# Side-chain swaps in a minibinder against a pRiA4b Orf3-like protein

The target was a bacterial plasmid pRiA4b Orf3-like domain-containing protein.

Target sequence: MSSFKLKLEELEVIVYSFKVALFYEKRIFRQIDMLGSQTLEDFHNVIFRAFDRFDEHLYSFYITQEAMKNIRKIVNSKEYSLPDEFDDNPFFPGKEKGNVTKTKIASLGLKEKEKLYYLFDFGDEWWHEITLLSTYNTKDETGFPKITKKASDSPDQYEYYEEE

Starting minibinder: MLTKKEKYRKVVELLKEYWPNVDLGEDLIIRAVLWKVMKILNSEPNEEKLKKLQREFKKRLKKFSGGDEVADKIKEILSQ

In silico complex, binder last:
């Protein structure tokens, strides 16, 4: 029996527990558990569901590690986004950005209490502060990403309202 | 008959003509506009969809000088 087989039988993976809060209304938040092998795209997809959004838009993550008080400082940090549909965009080559489809949670090097920021919809600018709350080990990798808490109702994605 | 890529290029050139000092690859509003243009080009847009897009762009672009005219011209390009 090879050492490889014994190692697989005892394998545990790290789960990352995040708090994702609206930047301007932090009492509205979700807690989300993710495997280290899952990507920032996976993170976007679960956040999208967790806040009851239905219409797709561009999004970005900004890795700051520290808490930031204003958006101008956040946007100076390393950005991760979807790649441009035109590879090597010949019309206006953008600044280098990380690729959310290939960036794993574990590769971010986050420590507990560190922050990152998530922007959904570049037009309406839904900003979120994300905090790594804790990590834990599991042998059961099923069911991730998992929404573990919802605090307060999420605002509607589009404000459609006339007088009451 | 213009291809999808040619229509997209015409939109980018239009934005550069109206706003030569705006970084089109970094401005959040412009990135959102160009993403929507690409999405509509990859679909089968009818006139109703194009009018809806035009109204959306007038809202998004009103901070830019000439934003209404640009929204109108984008719709014209996408209609070709």

All structures and binding effects reported here came from computation rather than measurement.

## 1. E26Q and R31I

The mutant carrying E26Q and R31I was predicted to underperform the starting design, the first incumbent. The binder's loop residue E26 had formed a salt bridge with target K97, while R31, in helix 2, had paired with target E79 and rested against F122. The mutant could not be placed reliably, perhaps because both charge pairs were removed.

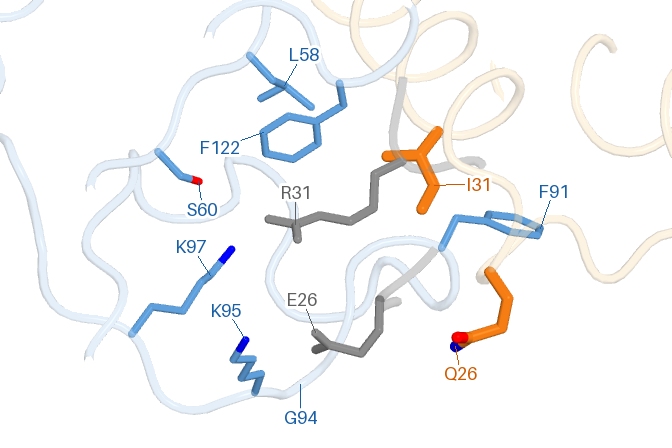
R31I and E26Q, with old side chains gray and new ones orange, near target K95, K97 and F122 in blue. These views use one predicted model apiece and draw its polar contacts as dashes; the description keeps to bonds found in a majority of the models.

## 2. Y8D and R31K

Y8D with R31K made a looser predicted binder than the incumbent. In binder helix 1, Y8 had lain against target F86, a ring that aspartate would suit poorly. Lysine kept the charge of R31 but not its flat guanidinium group. No dependable complex emerged, and neither swap could be blamed alone.

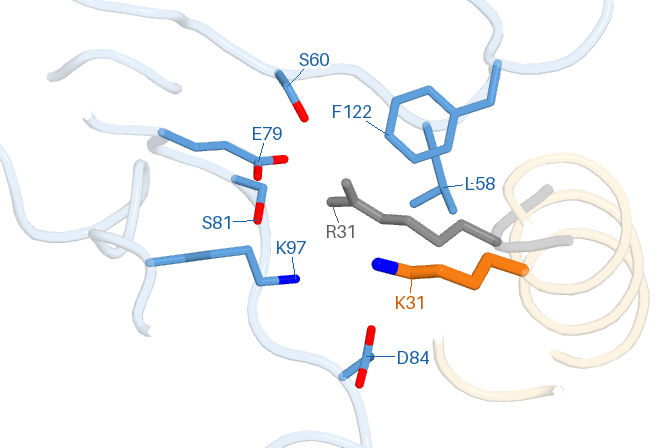
R31K near target E79, K97 and F122.

## 3. G25S

Taken on its own, G25S appeared binding-neutral in the prediction, and the incumbent stayed. This binder loop glycine had only grazed target F92 and K97. Serine did likewise and also brushed target G94, apparently adding too little to matter.

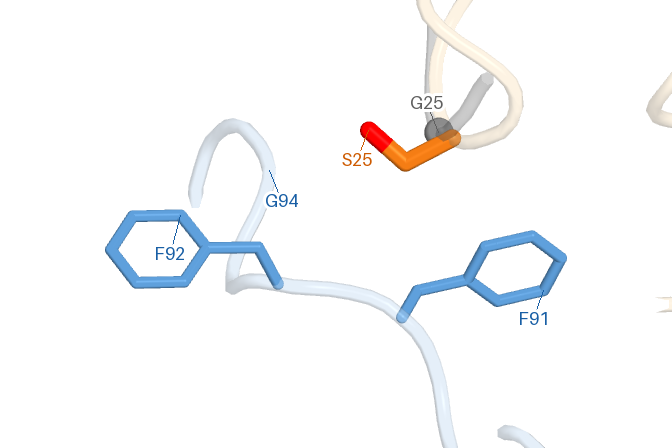
G25S beside target F91, F92 and G94.

## 4. I29W and R31Y

Relative to the incumbent, the I29W and R31Y mutant was expected to bind worse. In binder helix 2, I29 had scarcely reached target F122, whereas R31 had contacted it fully. Added bulk or loss of the salt bridge to target E79 may have hurt, but the mutant's placement was too uncertain to say.

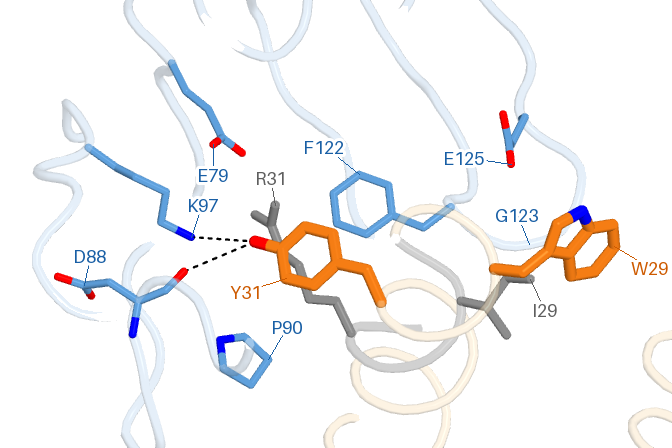
R31Y and I29W near target E79, K97 and F122.

## 5. K5M

Under K5M, computed affinity hardly moved, and the swap was not kept. Methionine leaned on target F86 from binder helix 1 as lysine had, suggesting that this contact needed no charge. Elsewhere, binder L34 lost touch with target F92, and binder W35 with target E56, at no evident net cost.

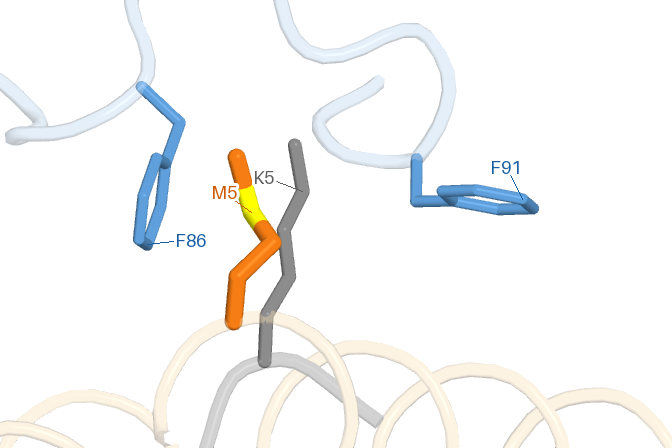
K5M beside target F86 and F91.

## 6. Y8I

The binder carrying Y8I fell short of the incumbent in predicted binding. Tyrosine had met target F86, whereas the isoleucine mutant found no credible bound position. This single swap suggested that hydrophobicity was insufficient here, and that the ring's reach or flat face mattered.

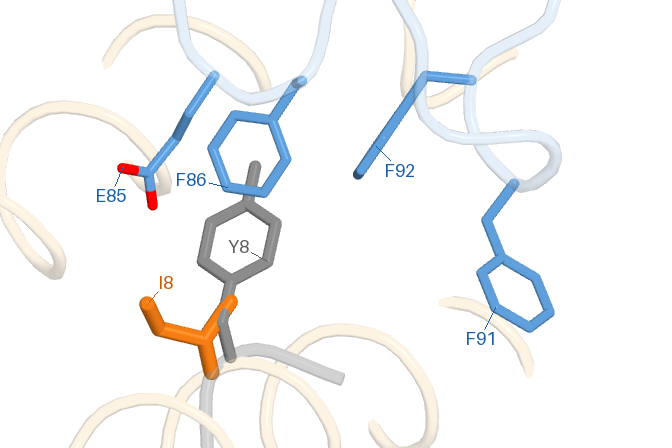
Y8I near target E85, F86, F91 and F92.

## 7. R9K and I29A

R9K with I29A likely loosened binding relative to the incumbent, according to the prediction. R9, in binder helix 1, had lain along target F91, and binder I29 had skimmed target F122. Both replacements offered less surface, but without a trustworthy complex the cause remained open.

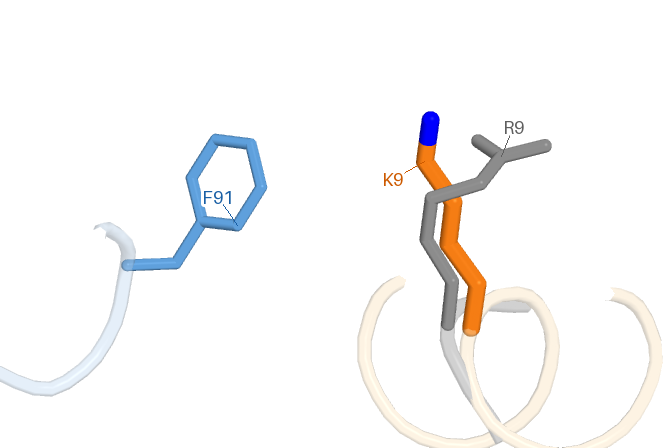
R9K beside target F91.

## 8. G25D and R60A

Taken together, G25D and R60A appeared neutral for modelled binding and were not retained. The binder's new loop aspartate turned a glancing contact with target K97 into a salt bridge and a backbone hydrogen bond. Alanine in helix 3 gave up the salt bridge to target D121, and binder E26 lost its hydrogen bond to the backbone of target K95. These effects may have cancelled, or each may have been small.

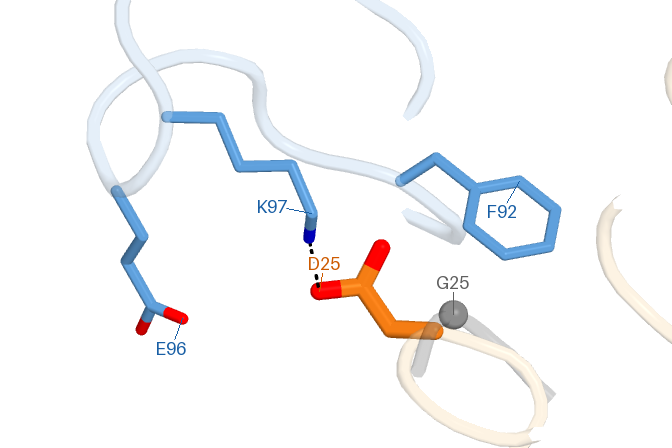
G25D near target F92, E96 and K97.

## 9. L24K and R31L

Compared with the incumbent, the L24K and R31L mutant was predicted to bind worse. The binder's loop residue L24 had nestled against target F92. Lysine brought charge to that nonpolar contact, while leucine at 31 could not pair with target E79. Either might explain why no convincing bound arrangement was found.

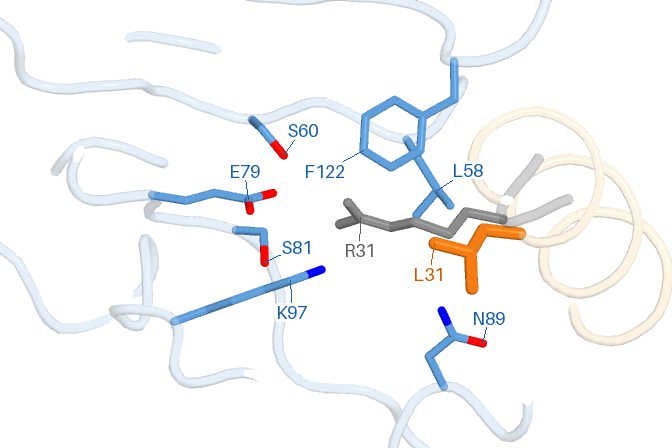
R31L near target E79, K97 and F122.

## 10. R31E and K36T

Under R31E and K36T, predicted affinity stayed about level, and the incumbent remained. The binder sat differently, however. Its residue 31 left target E79, K97 and F122 for F91, while its residue 36 exchanged a faint contact with target H57 for a hydrogen bond to N89. The result therefore said little about whether the original arrangement needed R31.

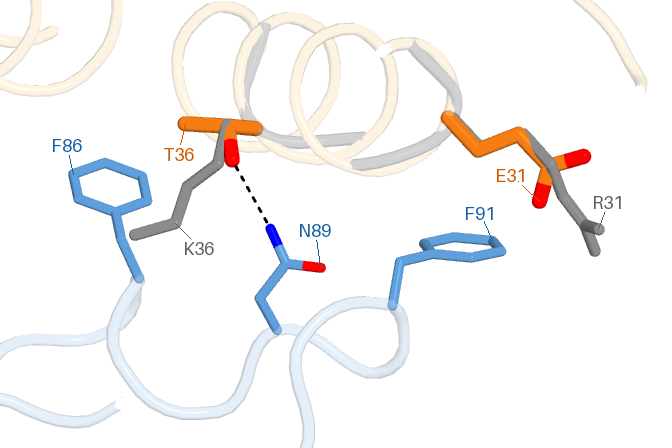
R31E and K36T near target F86, N89 and F91, with the old binder laid onto the new pose.

## 11. A32E

The mutant carrying A32E far outperformed the incumbent in predicted binding and replaced it. Alanine, in binder helix 2, had simply rested on target F122. Glutamate lay against target H57 and hydrogen-bonded to it and to the backbones of L58 and F122. Binder K36 also gained a hydrogen bond to the backbone of target E56, and binder R60 a salt bridge with target D124. The carboxylate plausibly satisfied donors that a methyl group could not, outweighing repulsion from nearby target D121.

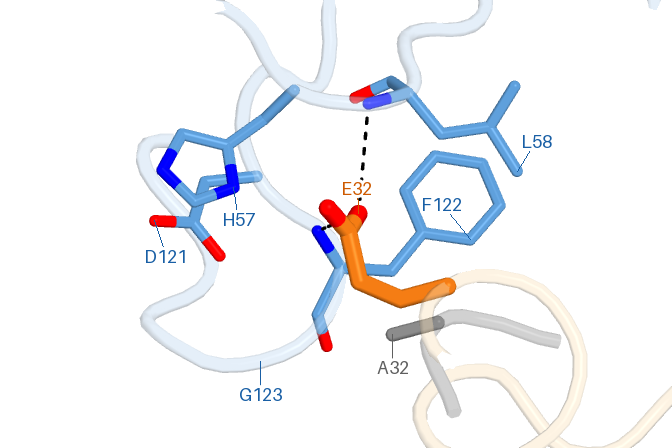
A32E among target H57, L58, D121 and F122.

## 12. L24A and L34M

L24A with L34M made a far looser predicted binder than the new incumbent. Both binder leucines, in the loop and helix 2 respectively, had pressed on target F92, and neither replacement held a lasting contact. Binder V12 also lost target F92, and binder E26 its hydrogen bond to target K95. The hydrophobic cluster seemed to have come apart, and a new contact between binder I30 and target F91 did not compensate.

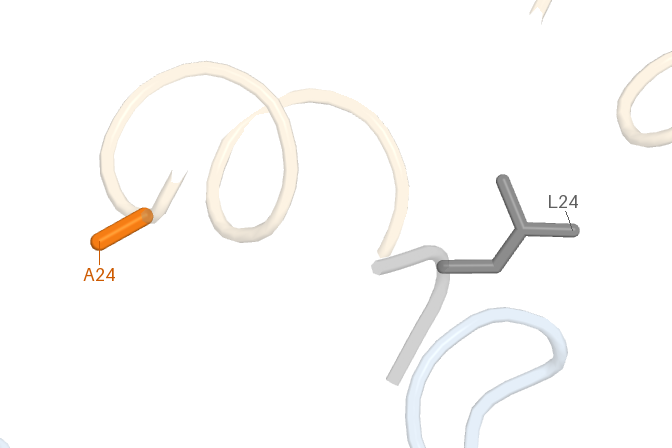
L24A, with the old binder laid onto the new pose and no target residue close enough to draw.

## 13. K16Q and L28F

As a pair, K16Q and L28F appeared to favor modelled binding strongly, and both joined E32 in the incumbent. In binder helix 1, glutamine settled against target F91, which lysine had by then only grazed. In helix 2, phenylalanine kept leucine's contacts with target L119, F122 and E125 and also reached W127, although binder K36 lost its hydrogen bond to target E56. The larger ring may have filled this mostly hydrophobic patch better, but neither swap was tested alone.

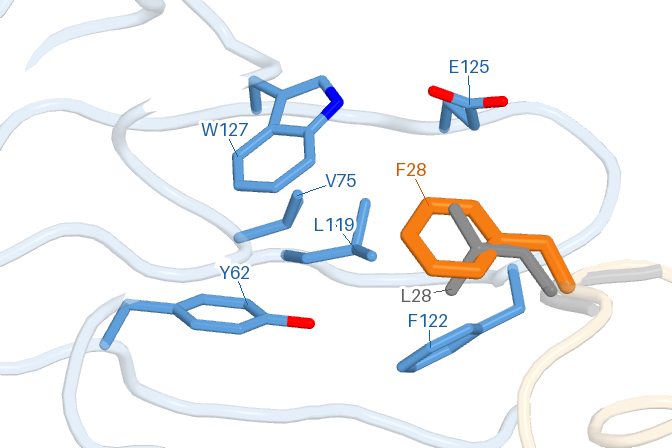
L28F among target L119, F122, E125 and W127.

## 14. R60N

Relative to the incumbent, the R60N mutant was expected to bind about equally, and it was not adopted. Asparagine in binder helix 3 lost the salt bridge to target D121 and made no stable contact instead. As in the R60A mutant, that bridge seemed dispensable.

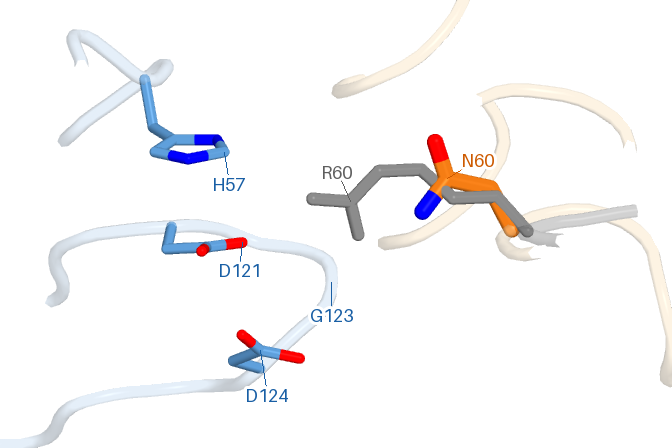
R60N near target H57, D121 and D124.

## 15. E32F and K36R

Under E32F and K36R, computed affinity fell far below the incumbent's. Binder E32 had hydrogen-bonded to target H57 and the F122 backbone, whereas binder K36 had only brushed target E56 and H57. A bulky ring unable to make those bonds was the likelier cause, though the swaps were not separated and no reliable complex was obtained.

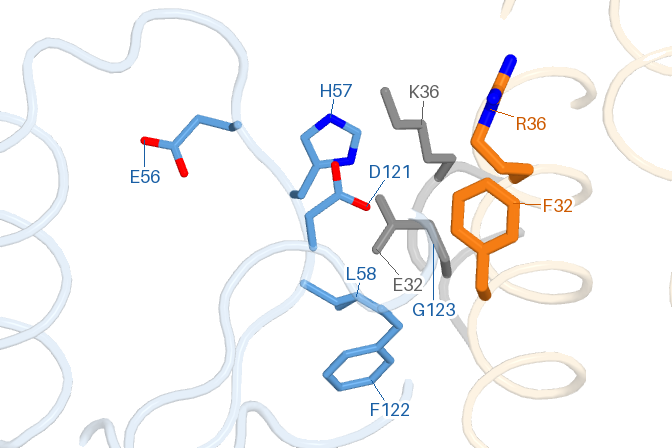
E32F and K36R near target E56, H57, D121 and F122.

## 16. Q16F and R31F

The binder carrying Q16F and R31F greatly underperformed the incumbent in predicted binding. Its Q16 had contacted target F91, and its R31 target E79, K97 and F122. Although both positions had aromatic neighbours, the mutant could not be positioned with confidence. Loss of the salt bridge to target E79 was one possible reason.

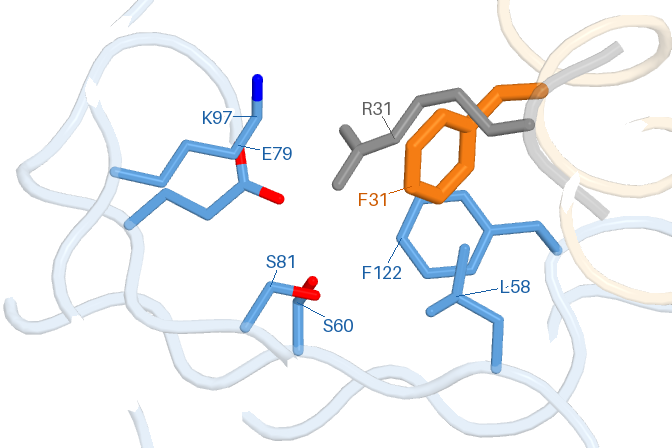
R31F near target E79, K97 and F122, with the mutant laid onto the incumbent's pose.

## The final design and what the predictions favored

The best design carried K16Q, L28F and A32E. It was predicted to bind far better than the start, through a confidently modelled interface.

Final sequence: MLTKKEKYRKVVELLQEYWPNVDLGEDFIIREVLWKVMKILNSEPNEEKLKKLQREFKKRLKKFSGGDEVADKIKEILSQ

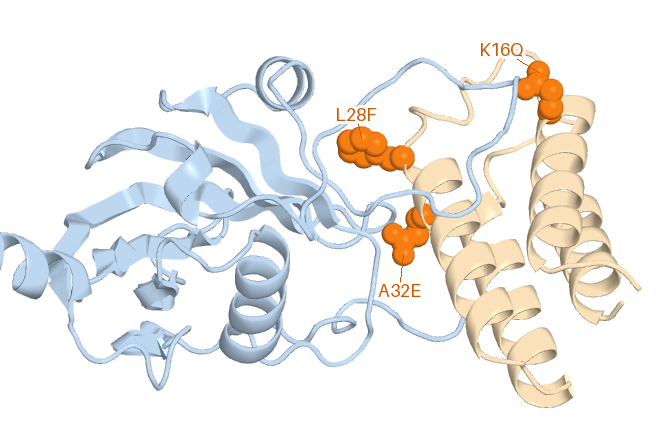
The whole final complex, with the target pale blue, the binder pale orange and the side chains that differ from the start as orange spheres.

In binder helix 2, the predictions most clearly favored glutamate at 32, accepting hydrogen bonds from target H57 and the F122 backbone. They also favored phenylalanine at 28, against target L119, F122 and W127, in combination with glutamine at 16 in helix 1, against target F91.

The target's phenylalanine-rich loop appeared to want an aromatic ring at binder position 8, facing F86, and leucines at binder positions 24 and 34, joining V12 around target F92. Arginine remained the safest choice at binder position 31, pairing with target E79, although it was never swapped alone. Binder W35, M38 and N42 also lined the interface but went untested, while positions 5, 25 and 60 tolerated the swaps tried.

The predictions argued against replacing the binder's Y8 with an aliphatic residue and, on the evidence of paired swaps, against disturbing its leucine pair, putting a bulky ring at 32 or placing hydrophobic residues at 31.